Student: What surface does this minibinder cover? Its target is a DUF1450 domain-containing protein from Peribacillus.

The target sequence is: MMKNLLSKVFSKKAKIQIEFCQNNLDRFLNEQTVADYGKFLTNPRIQYKEYECLSECKLCKKTPYAKVNGHVLSGKDSQDLLNKLHDELK

The 85-residue starting binder is: MSLVLRETLRLADELDRKAREHLGEEDARAMKRYVDEMVRIIENESKSDEERIEMLRNVVPRVIMAMYKYKVIMKVLNKVRRVLN

Modelled complex:
């Protein structure tokens, strides 16, 4: 009983919504980092979504990015973006 | 249609079937959407075979990213990667 209650409380931390643009991923996600992204997104706190367009067209062509709870987060490459996404869970 | 595209189509059908057999409803629906995207690319005769293959190379990493936790799915996806080389 108590163990199950503590597990529920622990797992009820706020979910983090992470949104990616499909065209951005097509441009910048690569074979070297894809597994690390997959591993990162298995975190149960993350609500992951992809959209054809996130209305950031200038950014979409220039650098990898995501929206974290609606806030734009970008990196100089796919690994840099992933490092920043990890920081968002802290 | 090239041998690469035909084999990729066969593997896409396998992904859909395996997802229905092994995944929860939400993830099976997500795989269905990816499979439909792959089939749409493969069947788009307004593009050359090479153009279609390159478009598929861009989709597969997104599928891997979404389905990483499912070893049964990843086994099929690795075959797709080899075919699309």
């Amino acid at each position: 009983m108590m163990k199950n209650l503590l597990s529920k409380v622990f797992s009820k931390k706020a979910k983090i919504q992470i949104e990616f643009c499909q065209n951005n991923l097509d441009r910048f996600l690569n074979e070297q980092t894809v597994a690390d992204y997959g591993k990162f997104l298995t975190n149960p706190r993350i609500q992951y979504k992809e959209y054809e367009c996130l209305s950031e067209c200038k950014l979409c062509k220039k650098t990898p990015y995501a929206k974290v709870n609606g806030h734009v987060l970008s990196g100089k490459d796919s690994q840099d973006l992933l490092n920043k996404l990890h920081d968002e869970l802290k | 249609m090239s041998l690469v595209l035909r084999e990729t189509l066969r593997l896409a059908d396998e992904l859909d079937r395996k997802a229905r057999e092994h995944l929860g409803e939400e993830d099976a629906r997500a795989m269905k959407r990816y499979v439909d995207e792959m089939v749409r690319i493969i069947e788009n005769e307004s593009k050359s075979d090479e153009e279609r293959i390159e478009m598929l190379r861009n989709v597969v990493p997104r599928v891997i990213m979404a389905m990483y936790k499912y070893k049964v799915i990843m086994k099929v996806l690795n075959k797709v990667r080899r075919v699309l080389n």

Tutor: It covers a largely hydrophobic patch that includes the target's Phe20, Leu25, Leu29, Val34, Tyr37, Leu41 and Tyr48, bordered by the acidic Asp26, Glu31 and Glu50. All structures and effects here are computed rather than measured, each effect by comparing predicted interfaces. Every candidate is made from and compared with the baseline, the best design so far.

Student: What happens with the binder mutations I64P and R81K?

Tutor: Ile64, in helix 3, rests against the target's Val34, and Arg81, in helix 4, forms a salt bridge with its Glu31. The pair is predicted to be deleterious, and no reliable binding pose emerges. Proline may distort helix 3, but its effect cannot be separated from that of the lysine.

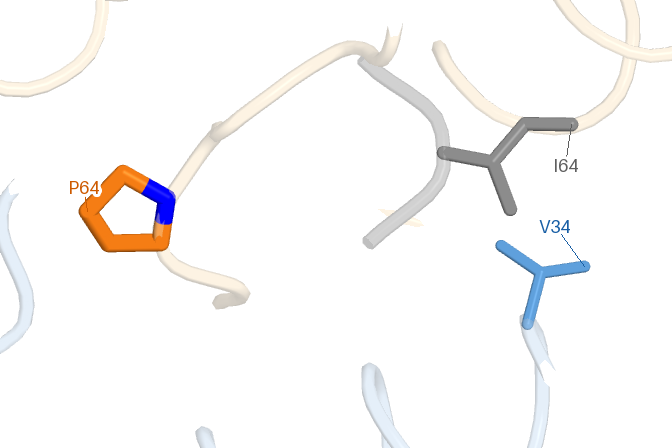
I64P near the target's Val34, with the old side chain gray, the new one orange and target residues blue. Here and below, any dashes link polar atoms that lie close in one sampled model; the discussion ignores those that don't recur across predictions.

Student: And N58D with Y68R?

Tutor: Asn58, in helix 3, touches the target's Asp26, while the loop residue Tyr68 lies over its Ala35, Gly38 and Lys39. The calculation disfavors this candidate and leaves its placement uncertain. Aspartate might repel Asp26, and arginine may cover that target helix less well than a flat ring.

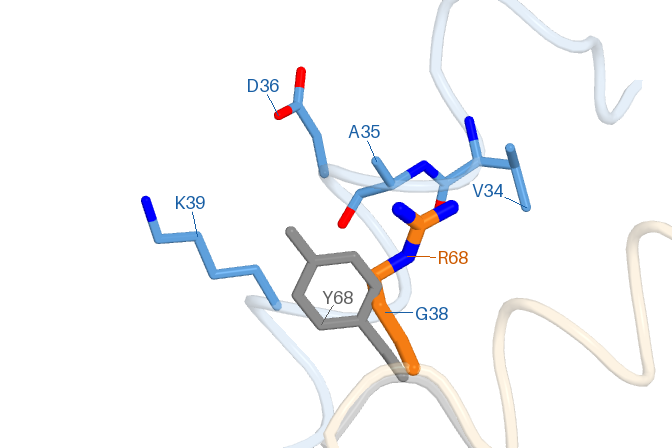
Y68R beside the target's Ala35, Gly38 and Lys39.

Student: What about R62Q with Y68L?

Tutor: Alongside Tyr68, this replaces Arg62 of helix 3, which lies against the target's Gln22, Leu25 and Glu50 and forms salt bridges with Asp26 and Glu50. The combination is predicted to be deleterious, with no dependable contacts to inspect. Losing the charge, the ring or both could be responsible.

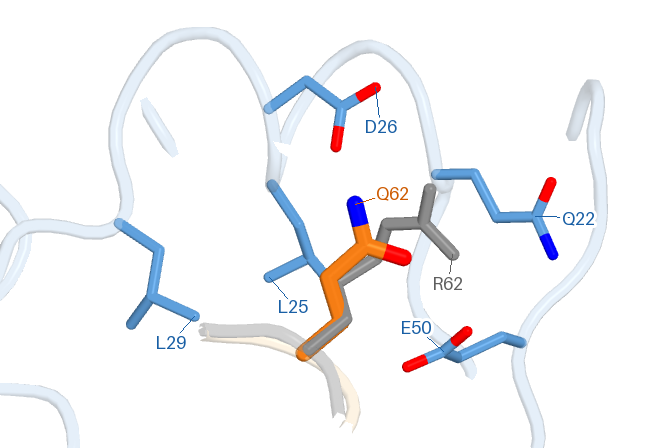
R62Q among the target's Gln22, Leu25, Asp26 and Glu50.

Student: How does Y34F fare?

Tutor: The binder's Tyr34, in helix 2, touches the target's Glu50 and hydrogen-bonds to it. Phenylalanine is disfavored by the calculation, and the pose becomes uncertain. Only the hydroxyl is removed, which suggests that a polar partner for Glu50 matters here.

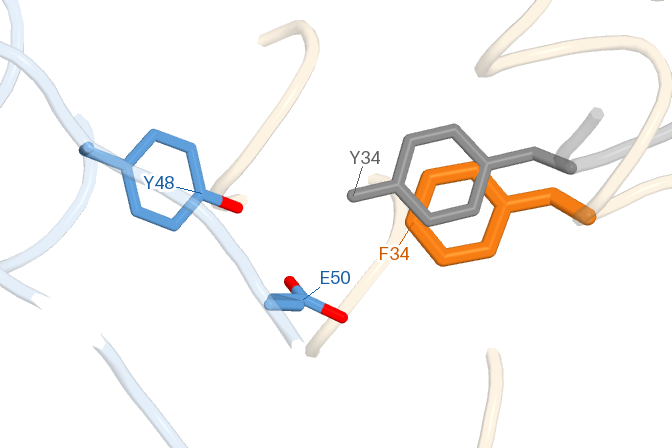
Y34F beside the target's Tyr48 and Glu50.

Student: What does R62T do on its own?

Tutor: It replaces the arginine spanning the target's Asp26 and Glu50, and is predicted to be deleterious. The binder cannot be placed reliably. Threonine is short and uncharged, so it probably cannot connect those acids.

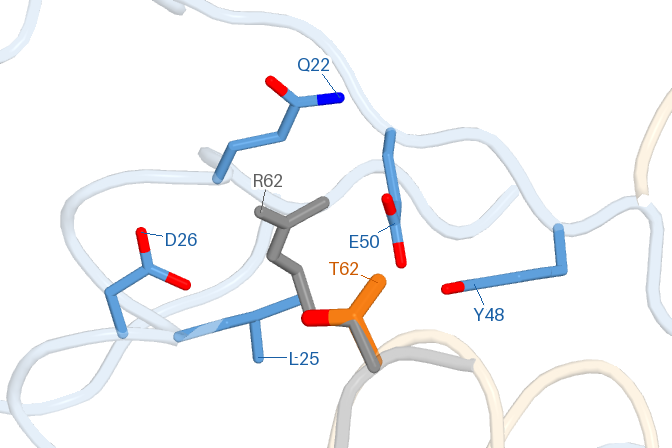
R62T near the target's Leu25, Asp26 and Glu50.

Student: And R62K together with M65L?

Tutor: Besides that arginine, this changes Met65 of helix 3, which nestles among the target's Phe20, Leu25, Leu29, Tyr37, Leu41 and Tyr48. The calculation disfavors the pair and gives no trustworthy pose. Branched leucine may fit less well than flexible methionine, though the lysine could account for the result.

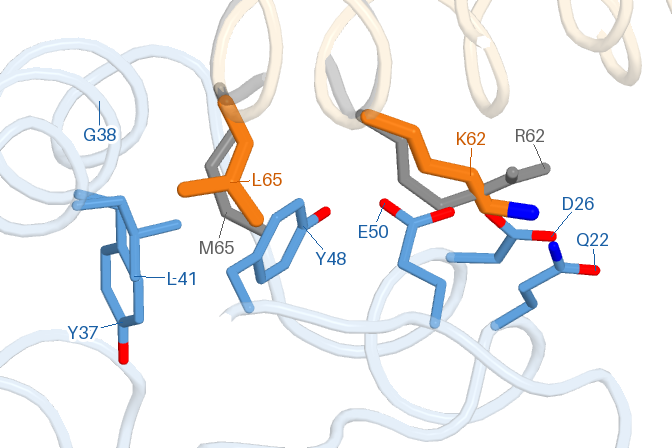
M65L and R62K with the target's Asp26, Tyr37, Leu41 and Glu50.

Student: What about R62K alone?

Tutor: The partner of the target's Asp26 and Glu50 stays positive in this candidate. The mutation is predicted to be deleterious, again without a settled pose. Charge alone seems insufficient: arginine's broad guanidinium group may engage both acids in a way that lysine's amine cannot.

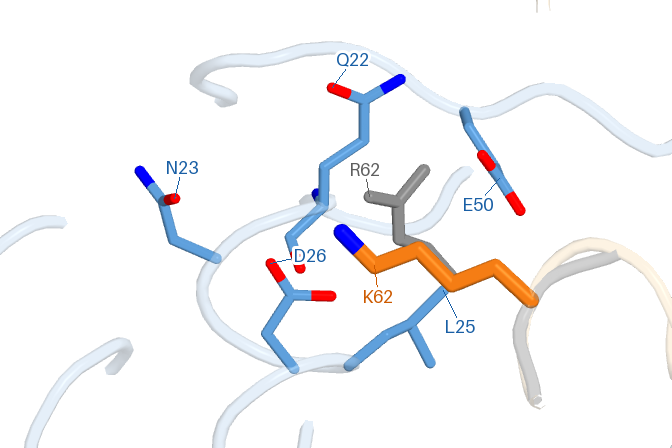
R62K near the target's Gln22, Asp26 and Glu50.

Student: What comes of D49E?

Tutor: The binder's Asp49, in helix 3, has no consistent contact with the target. The mutation is predicted to be neutral and is not kept. Glutamate makes no lasting contact either and preserves the charge, which probably explains the result.

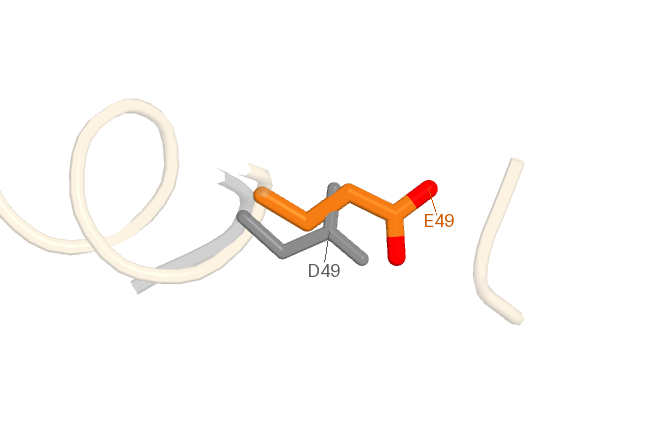
D49E, with no target residue close enough to draw.

Student: And N58I with R62K?

Tutor: Both original residues meet the target's Asp26. This candidate is disfavored by the calculation, and its binding geometry is unresolved. R62K is already disfavored alone, so we learn only that isoleucine does not rescue it.

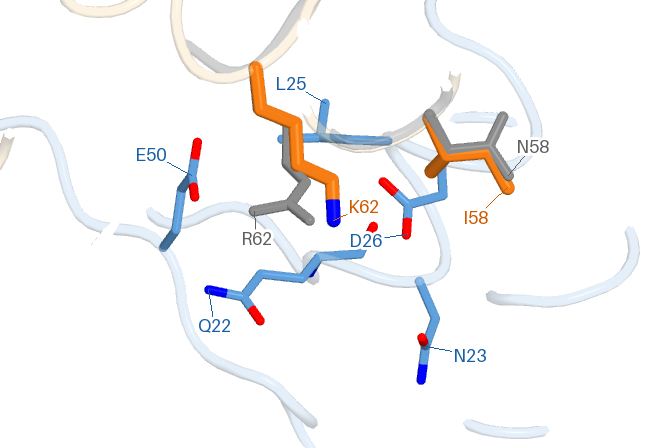
R62K and N58I near the target's Gln22, Asp26 and Glu50.

Student: How about R62S with Y68F?

Tutor: These replace the arginine between the target's acids and the tyrosine over its Gly38. The predicted effect is deleterious, with no clear pose. Serine probably cannot replace the salt bridges, and whether Tyr68 needs its hydroxyl remains open.

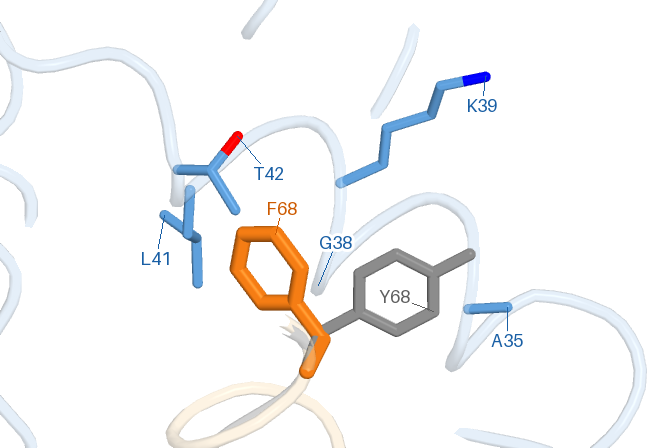
Y68F beside the target's Ala35, Gly38 and Lys39.

Student: What does M65Y do?

Tutor: Met65 occupies the hydrophobic center of the site, by the target's Leu25, Tyr37 and Leu41. The calculation disfavors tyrosine and cannot position the binder with confidence. A rigid ring with a polar tip may be a poor match for the space methionine fills.

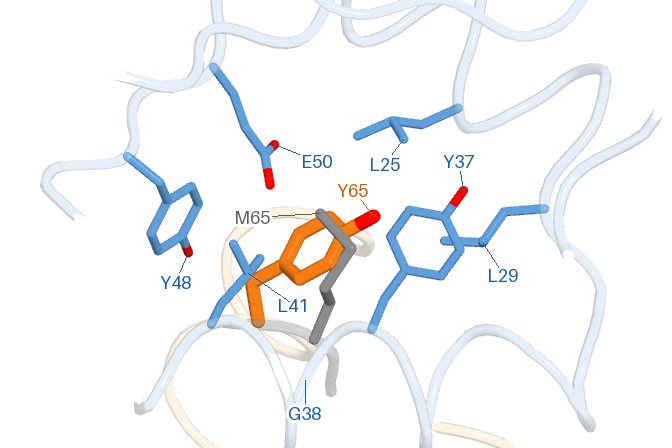
M65Y among the target's Leu25, Tyr37, Leu41 and Tyr48.

Student: And N58R with R62Y?

Tutor: Asn58 touches the target's Asp26, and Arg62 pairs with both Asp26 and Glu50. This candidate is predicted to be deleterious and has no reliable pose. An arginine one helical turn away apparently cannot stand in for Arg62, at least alongside this tyrosine.

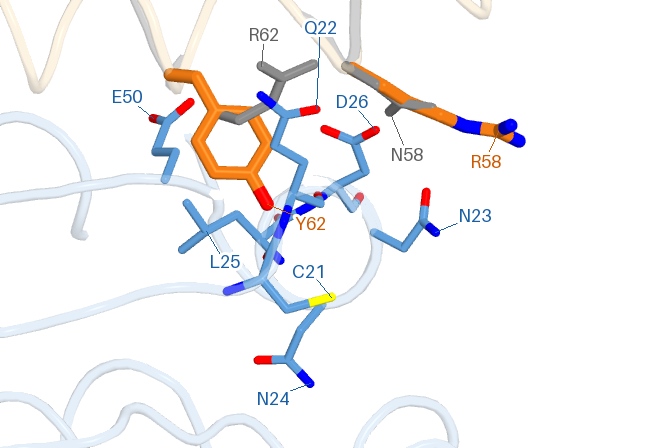
R62Y and N58R near the target's Gln22, Asp26 and Glu50.

Student: What happens with Y34R?

Tutor: This replaces the tyrosine that hydrogen-bonds to the target's Glu50. It is predicted to be strongly beneficial, and the candidate becomes the baseline. Arg34 forms a salt bridge with Glu50. Phenylalanine offers that acid no hydrogen bond, tyrosine a neutral one and arginine a charged one, which plausibly explains their order.

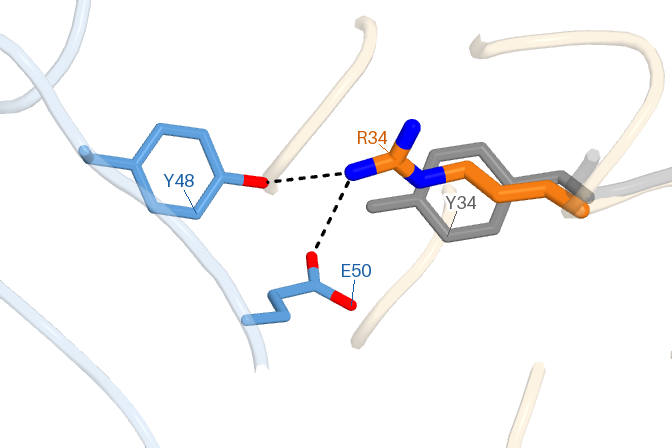
Y34R beside the target's Tyr48 and Glu50.

Student: With Arg34 in place, what do D13R and R29E do?

Tutor: Neither the binder's Asp13, in helix 1, nor its Arg29, in helix 2, steadily touches the target. Together the charge reversals are predicted to be neutral, and they are not carried forward. The new side chains also stay out of the interface, which is probably why little changes.

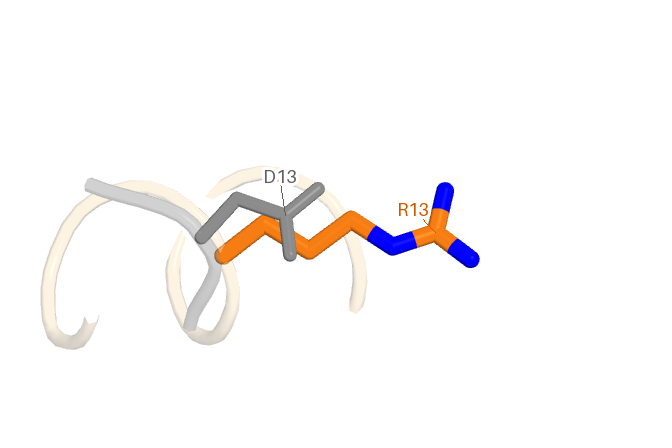
D13R, with no target residue near enough to show.

Student: And R62D with Y68L?

Tutor: Arg62 still bridges the target's Asp26 and Glu50, and Tyr68 covers its Ala35, Gly38 and Lys39. The calculation strongly disfavors this pair, and no credible pose remains. Aspartate between two acids would likely turn attraction into repulsion, and losing the ring may add to the cost.

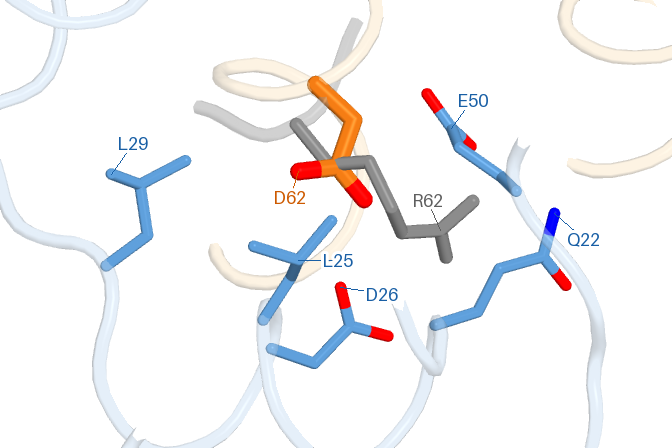
R62D near the target's Leu25, Asp26 and Glu50.

Student: What about P61L with R81L?

Tutor: In the baseline, Pro61 of helix 3 touches the target's Leu29 and Val34, while Arg81 forms a salt bridge with its Glu31. The pair is predicted to be beneficial, and both mutations join Arg34 in the baseline. Leu61 reaches the target's Leu29, Asn30, Glu31 and Val34. Leu81 rests against Glu31, which gains a hydrogen bond from the binder's Asn85. Fuller coverage of this target loop, and perhaps a more regular helix 3, may outweigh the lost salt bridge, but neither mutation can be credited alone.

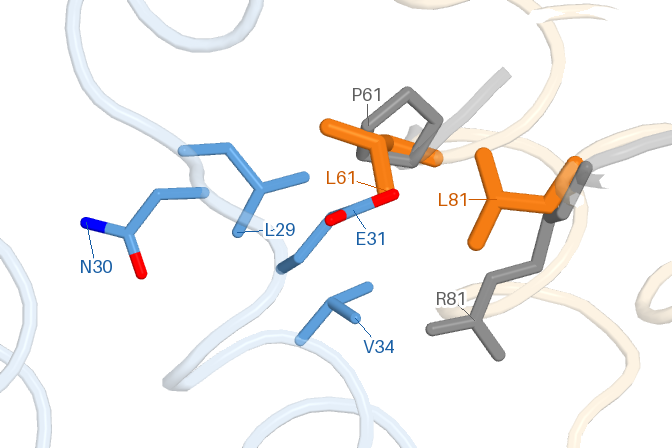
P61L and R81L with the target's Leu29, Asn30, Glu31 and Val34.

Student: How do L61K and I64L fare?

Tutor: Leu61 covers that loop, and both it and Ile64 touch the target's Val34. The candidate is disfavored by the calculation. Lys61 hydrogen-bonds to the backbone of the target's Leu29 and touches Glu31, Leu64 still meets Val34, and Tyr68 gains contact with the target's Thr42. However, the binder's Leu81 and Asn85 both lose Glu31. The new contacts probably do not repay the reduced packing around the loop.

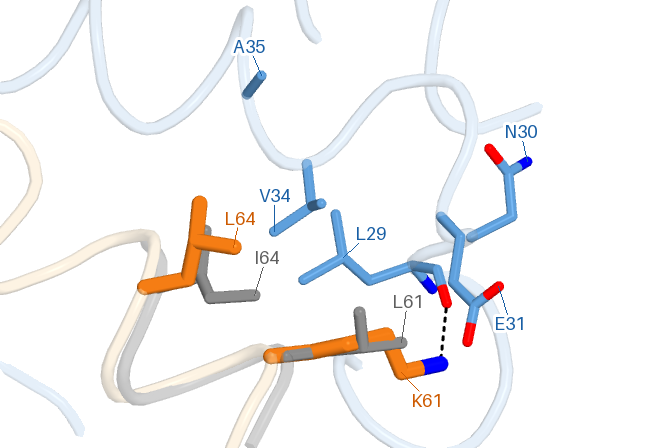
L61K and I64L near the target's Leu29, Glu31 and Val34.

Student: And R62Y with I64V?

Tutor: Arg62 pairs with the target's Asp26 and Glu50, and Ile64 leans on its Val34. This candidate is predicted to be strongly deleterious, leaving no dependable pose. Loss of the salt bridges is the likely cause, though the smaller valine may contribute.

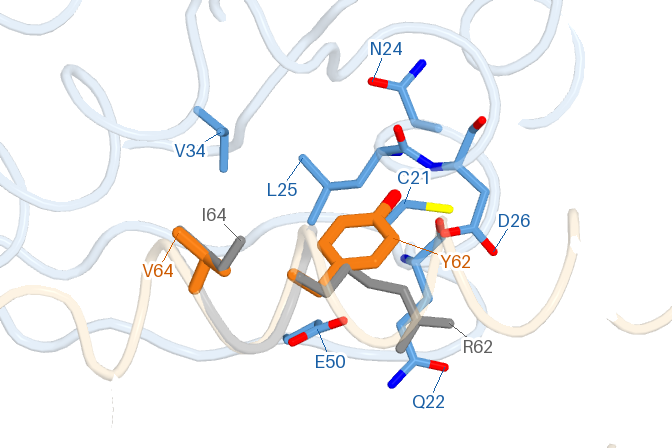
R62Y and I64V near the target's Asp26, Val34 and Glu50.

Student: Which design comes out best overall?

Tutor: The one carrying Y34R, P61L and R81L. The calculation strongly favors it over the start and predicts its interface with confidence.

Its sequence is: MSLVLRETLRLADELDRKAREHLGEEDARAMKRRVDEMVRIIENESKSDEERIEMLRNVVLRVIMAMYKYKVIMKVLNKVLRVLN

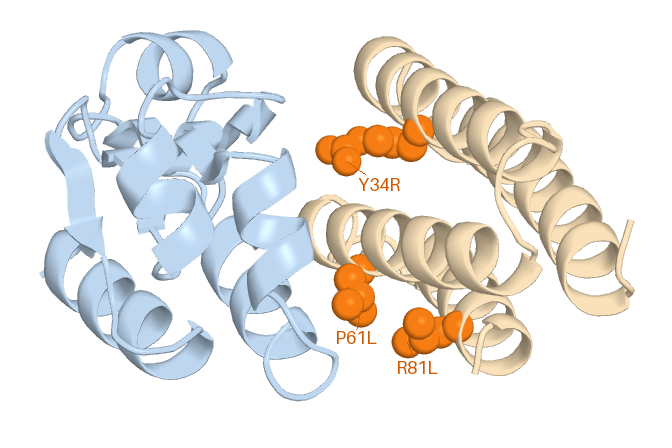
The final complex, with the target pale blue, the binder pale orange and the side chains from Y34R, P61L and R81L as orange spheres.

Student: So what does this target want from a binder?

Tutor: The predictions favor a hydrophobic center with arginines at its acidic edge. On the binder, that means flexible Met65 in the central patch, Arg62 spanning the target's Asp26 and Glu50, and Arg34 also pairing with Glu50. Leu61 and Leu81 are favored as a pair around the target's Glu31. The binder's Asn58, Ile64, Ala66 and Tyr68 complete the packing, although no single mutation isolates their roles.

The predictions argue against replacing Arg62, even with lysine, and against phenylalanine at binder position 34 or tyrosine at 65. Proline at 64, lysine at 61 and replacements of Tyr68 also warrant caution, though they are disfavored only in combination with other mutations.